# A nanobody against dTTP/UTP pyrophosphatase

Target, dTTP/UTP pyrophosphatase from Clostridiaceae: MRFVLASASARRQELLQRMNIPYEIIVSDFDEDSVSFEGNPSDYVKELAMEKANSVSETLSGDSLVIGADTIVYANGQILGKPKNRQDAKRMMKLLQGTDHYVYSGVALIHPARNLKTAFSVVTTVSFSKMDDNEIEFYLTRDEWQDKAGAYGIQGAAGIYIRGIHGDYYNVMGLPLQELYTRLREYSYIM

Starting nanobody, numbered sequentially along the chain: QVQLVESGGGLVQPGGSLRLSCAASGFTISTTPMGWYRQAPGKQRELVARFLSGFGANYADSVKGRFTISGDNAKNTVYLQMNSLKPEDTAVYYCNAVLIVGTDGPRPEHYWGQGTQVTVSS

Every structure and binding effect here is computed, not measured.

## The CDR loops and the target's C-terminal end

The first candidate is P33->Y/L52->N/F55->A/I100->Y. In the starting binder, P33 rests against target R114 and S188, L52 against Y189, F55 against M1, F3 and Y189, and I100 against R114 and Y187. The predicted outcome is a large loss, with no reliable placement on the target. Stripping hydrophobic surface from CDR2 could contribute, but the replacements cannot be judged separately.

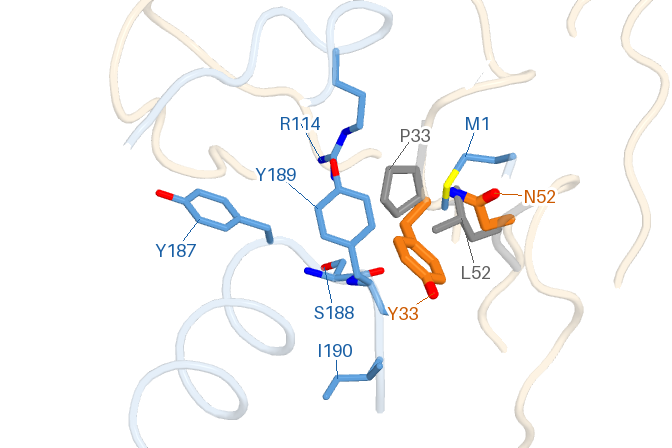
P33->Y and L52->N overlaid on the earlier pose near target R114, S188 and Y189, with old side chains gray, new ones orange and target residues blue. Here and below, any dashes link polar atoms that lie close in one sampled model; the discussion ignores those that don't recur across predictions.

N58->R changes a CDR2 residue that lies against target M191. Predicted affinity roughly matches the running best. The arginine keeps that contact and adds a hydrogen bond to the M191 backbone, but perhaps a bond from a long, flexible side chain is worth little. N58 stays.

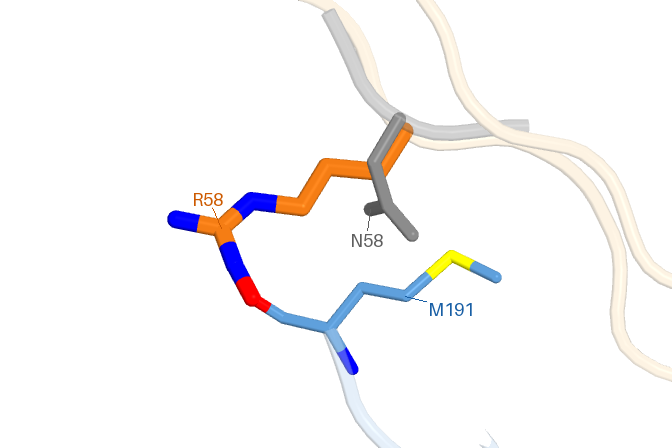
N58->R beside target M191.

P108->D replaces a CDR3 proline nestled against target E186 and Y187. This variant is predicted to bind far less tightly than the running best, and it has no dependable pose. Aspartate brings negative charge toward a glutamate, and the loop may also miss proline's rigid ring.

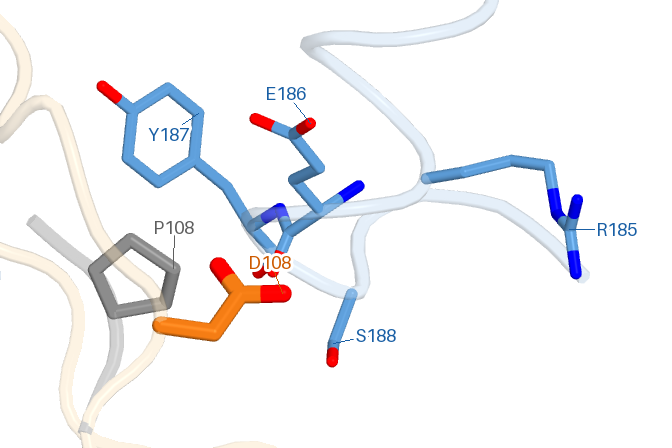
P108->D overlaid on the earlier pose beside target E186 and Y187.

G56->M adds a side chain at a CDR2 position with no consistent target contact. The computed outcome is a gain, and this becomes the running best. The methionine only grazes target Y189 and I190, while the neighboring binder F55 picks up target I21. The benefit may come from resettling the loop as much as from the added hydrophobic surface.

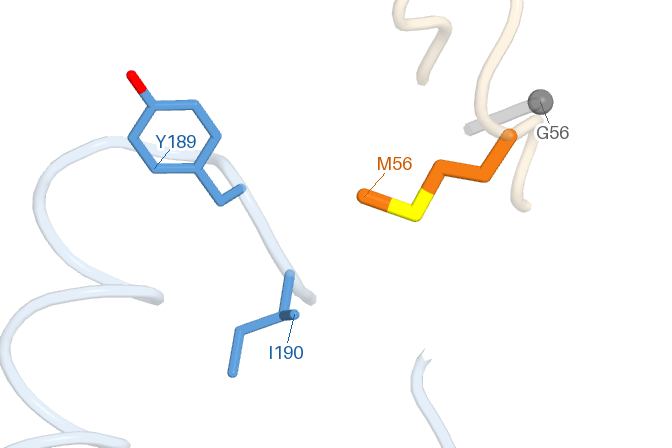
G56->M near target Y189 and I190.

## CDR2 and its neighboring loops

Next is T31->G/R50->G/F55->E/P108->L. Binder T31 touches target A113, R50 brushes S188, I190 and M191, F55 now lies on F3, I21 and P22, and P108 meets E186 and Y187. Predicted affinity falls sharply, and no convincing complex forms. A charge on the hydrophobic patch under binder F55 is one plausible cause among several.

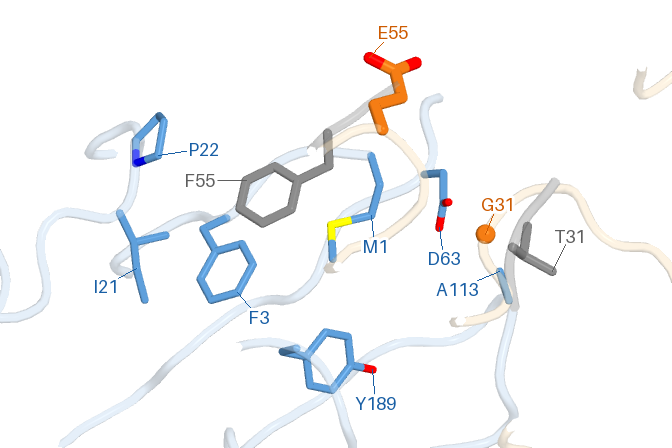
F55->E and T31->G overlaid on the earlier pose, with target F3, I21, P22 and A113.

S53->L/V98->F/L99->N/I100->V spans CDR2 and CDR3. Binder S53 skims target M1 and L99 skims R114. Binder V98 makes a backbone hydrogen bond to target R114 and touches S188, while I100 leans on R114 and Y187. The variant is expected to bind much more weakly, and its placement is uncertain. Phenylalanine may crowd the site where valine fitted, though its effect is not isolated.

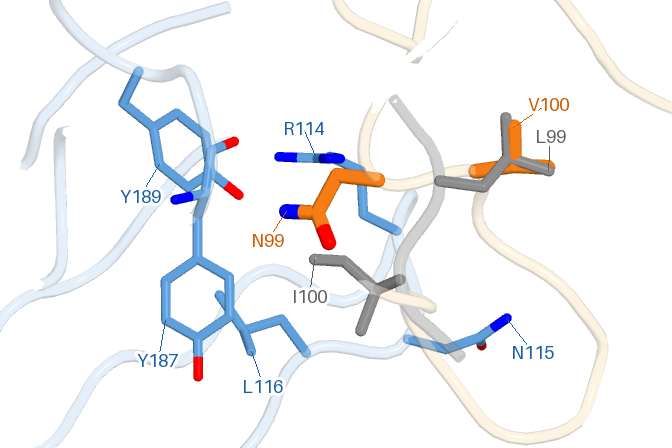
L99->N and I100->V overlaid on the earlier pose near target R114, L116 and Y187.

T31->G/F55->Y/N58->K/P106->F alters the binder's contacts with target A113, the F3 patch and M191. It also replaces CDR3's P106, which sits on target L116 and T118 and makes a backbone hydrogen bond to Y187. Against the running best, the prediction is a heavy loss without a trustworthy pose. With so much changed, this says little about tyrosine itself at binder position 55.

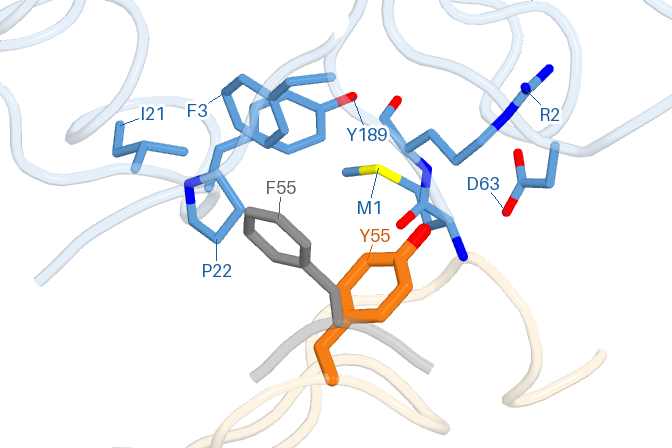
F55->Y overlaid on the earlier pose among target F3, I21, P22 and Y189.

G54->R replaces a CDR2 glycine in glancing contact with target M1. Modelled affinity drops below the running best. The arginine finds no lasting partner, binder F55 loses target F3 and I21, and binder V98 loses S188. Glycine allows backbone angles that other residues disfavor, so it may help the loop present F55.

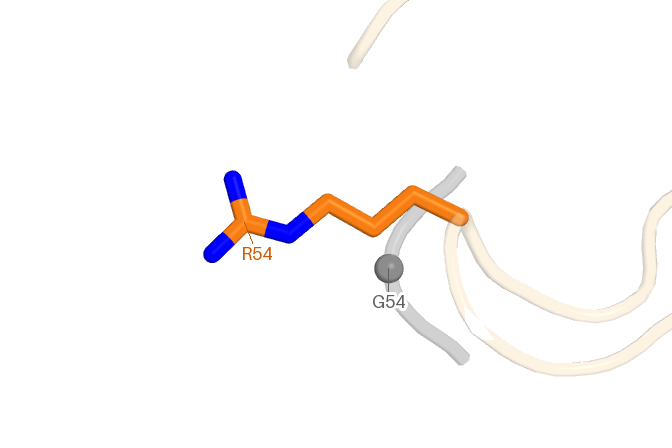
G54->R, with the old binder overlaid on the new pose and no target residue near enough to draw.

## Around target R114 and Y187

In P33->K/F55->L/I100->V/P106->K, binder P33 and I100 both border target R114, F55 covers the F3 patch, and P106 spans L116, T118 and Y187. The variant is predicted to bind far less tightly, with no credible pose. Lysine near target R114 could be repelled, and the smaller hydrophobic residues could leave gaps.

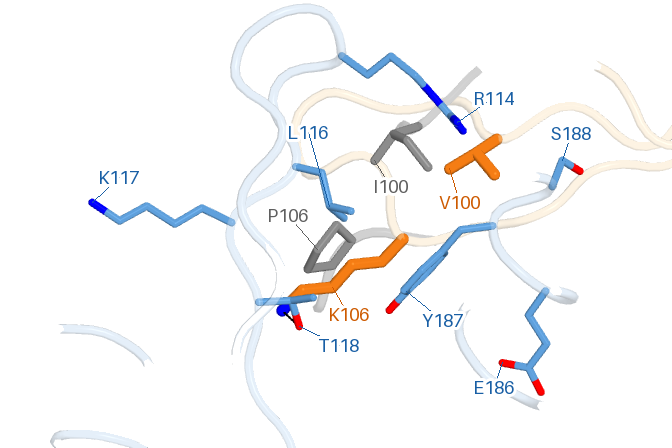
P106->K and I100->V with target R114, L116, T118 and Y187.

R50->S/S53->V/L99->R/P108->V changes the binder's light contacts with the target's tail, M1 and R114, along with the proline against target E186 and Y187. The computed result is a large loss, and the binder's position is unresolved. Losing that proline might be enough, as with P108->D, but the other replacements may contribute.

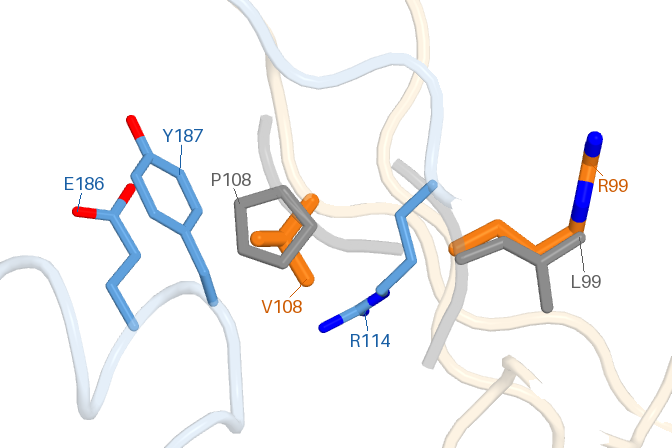
P108->V and L99->R near target R114, E186 and Y187.

P33->E puts an acid in CDR1 where proline meets target R114 and S188. Predicted affinity is far below the running best, and no pose is well supported. A salt bridge to the arginine looks attractive on paper, but the site may be too confined for a long, charged side chain.

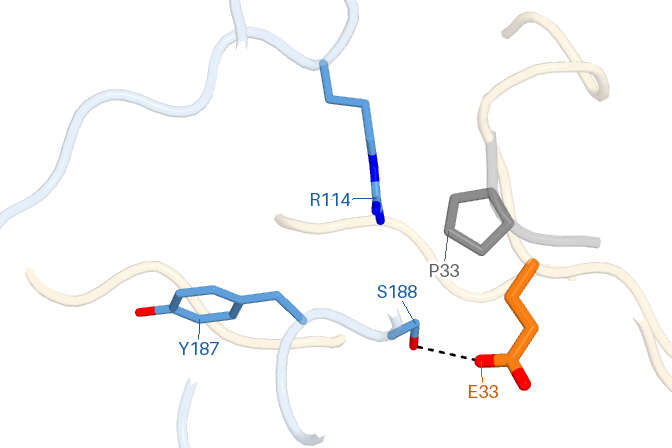
P33->E beside target R114, Y187 and S188.

T31->G/N58->R/L99->I/P106->F involves binder residues that touch target A113, M191, R114 and the L116 and T118 surface, respectively. It is expected to bind much less tightly, and cannot be placed reliably. N58->R was neutral alone on the starting design, so suspicion falls on the others, particularly T31->G and P106->F, which have already appeared together in a predicted loss.

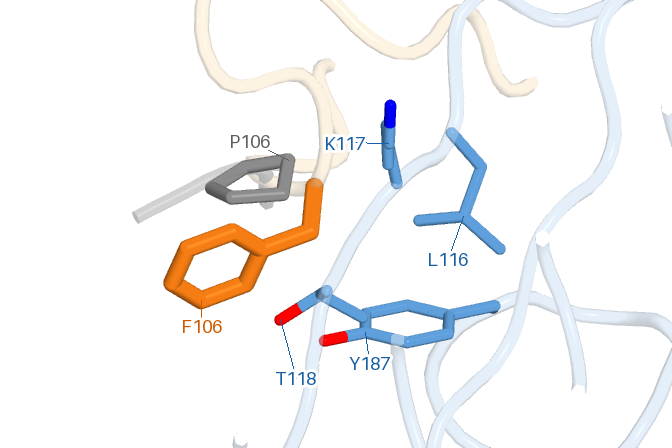
P106->F beside target L116, T118 and Y187.

## CDR1 and the target's tail

P33->G/S53->E/N58->D/G105->D removes the binder's proline ring from target R114 and S188 and adds acidic residues. Binder S53 grazes target M1, N58 touches M191, and G105 has no regular partner. The predicted outcome is a gain, and the whole set joins M56 in the running best.

Binder G33 now just brushes target R114 and S188, E53 lightly meets R2, and D58 hydrogen-bonds to the M191 backbone, while D105 still has no partner. Binder T31 gains a backbone hydrogen bond to target R114, and R50 settles against Y189 and bonds to its backbone. Binder L52 gives up target M1, and F55 gives up I21. Extra room at position 33 may allow a closer fit, but no single replacement can take the credit.

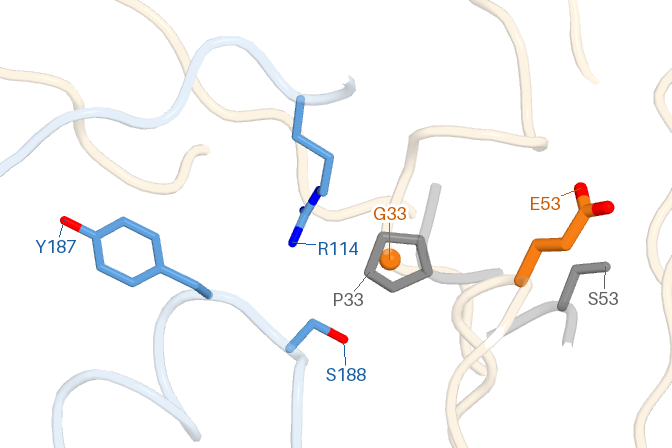
P33->G and S53->E, with target R114, Y187 and S188.

G33->F places an aromatic ring where the binder's new glycine lightly meets target R114 and S188. Computed affinity decreases. The ring lies against target R114, S188 and Y189, but binder T31 loses its hydrogen bond to R114, and binder R50 shifts from Y189 toward I190 and M191. Added bulk seems to disturb contacts worth more than those it makes.

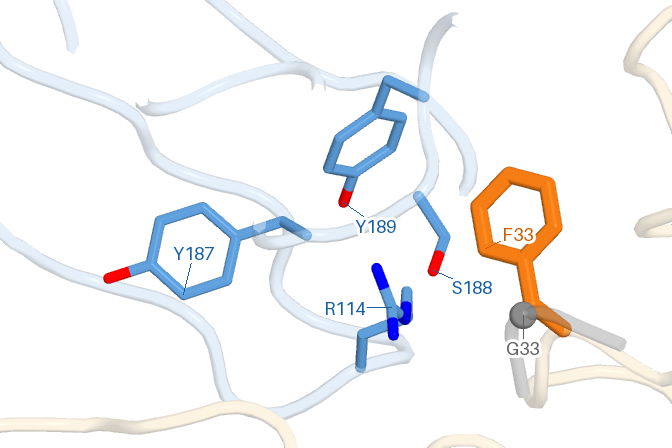
G33->F among target R114, S188 and Y189.

In T31->S/R50->S/G54->E/P108->E, binder T31 holds target A113 and R114, R50 bonds to the backbone of S188 and Y189, G54 skims R2, and P108 meets E186 and Y187. The variant is predicted to bind far more weakly, with no settled pose. Serine probably cannot match arginine's reach to the tail, and positions 54 and 108 have each proved sensitive alone.

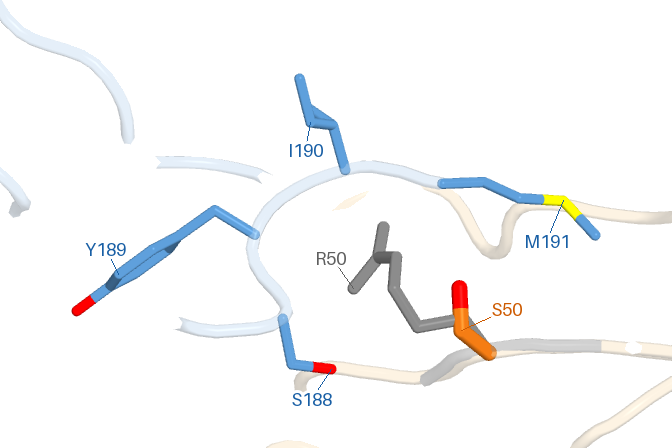
R50->S overlaid on the earlier pose beside target S188, Y189 and I190.

R50->L/L52->H/G54->M/I100->L changes the same binder arginine and the glycine near target R2. It also changes L52, against target R114 and Y189, and I100, against R114, L116 and Y187. The prediction is a steep loss with no dependable complex. Leucine's side chain cannot supply arginine's hydrogen bonds, which may be part of the cause.

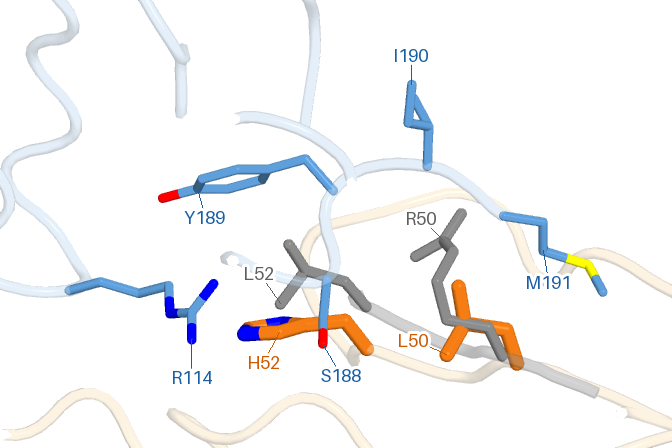
R50->L and L52->H near target R114, S188, Y189 and I190.

## Where CDR1 and CDR3 meet the target

T31->W/T32->I/G33->S/V98->I enlarges a cluster of binder residues around target R114. T31 and V98 make backbone hydrogen bonds to it, while T32 and G33 touch it lightly. Modelled affinity drops far below the running best, and the pose is uncertain. The combined bulk may hold the backbones too far apart.

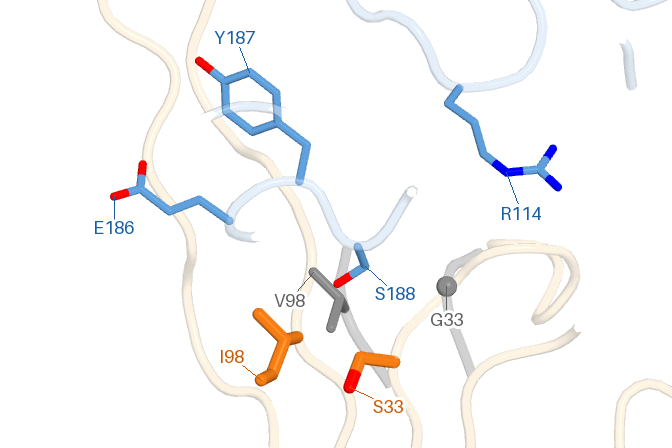
V98->I and G33->S near target R114, Y187 and S188.

P108->M swaps the binder's proline against target E186 and Y187 for a flexible hydrophobic residue. The variant is predicted to bind far less tightly. Methionine keeps target E186 but loses Y187, and binder R50 loses its hydrogen bonds to the S188 and Y189 backbone. Since both aspartate and methionine fare badly here, proline's shape and rigidity probably matter more than charge alone.

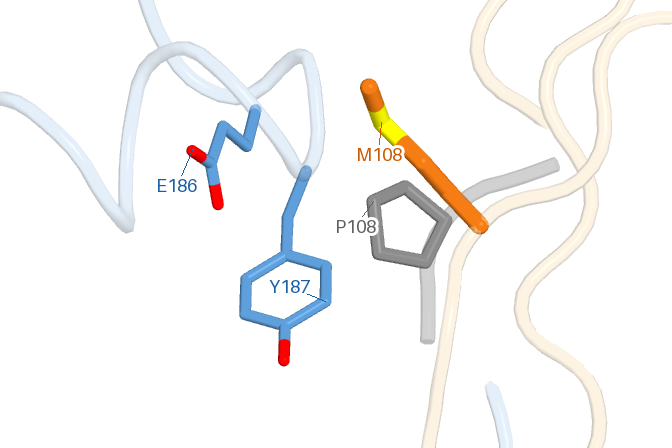
P108->M beside target E186 and Y187.

## What this target wants from a binder

The best design carries P33->G/S53->E/G56->M/N58->D/G105->D. It is predicted to bind far better than the start, with moderate confidence in its interface.

Final sequence: QVQLVESGGGLVQPGGSLRLSCAASGFTISTTGMGWYRQAPGKQRELVARFLEGFMADYADSVKGRFTISGDNAKNTVYLQMNSLKPEDTAVYYCNAVLIVGTDDPRPEHYWGQGTQVTVSS

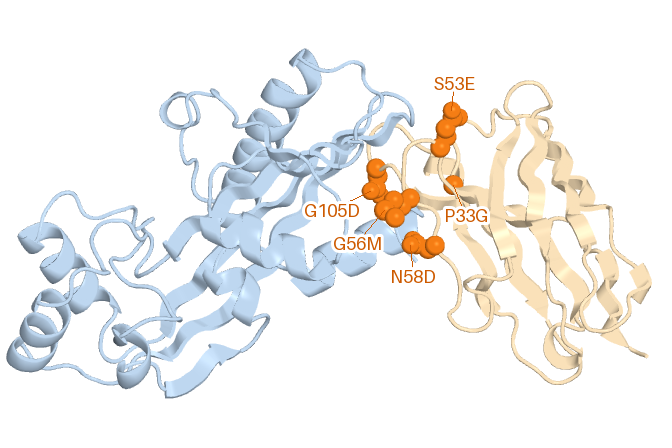
The final complex, with the target pale blue, the binder pale orange and side chains that differ from the start as orange spheres.

The predictions favor a binder that fits closely around target R114 and the stretch from E186 to M191. Binder T31 and V98 make backbone hydrogen bonds to target R114, and binder R50 reaches the backbone of S188 and Y189. Binder D58 bonds to target M191, with framework L47 alongside, although asparagine and arginine also appear acceptable at position 58.

Hydrophobic side chains complete the modelled fit. Binder L52 lies against target R114 and Y189, F55 against R2, F3, L65, H111 and Y189, and M56 against P22. In CDR3, I100 and P106 cover target L116 and Y187, and P108 meets E186 and Y187.

Single replacements give the clearest predicted preferences: methionine over glycine at binder position 56, proline at 108, glycine over arginine at 54, and a compact residue at 33 rather than glutamate or phenylalanine. Binder positions 31, 50, 52, 55, 98, 100 and 106 change only in groups, so their individual needs are less certain. Overall, the predictions favor keeping those residues, and avoiding added bulk near target R114 or changes to the CDR3 prolines.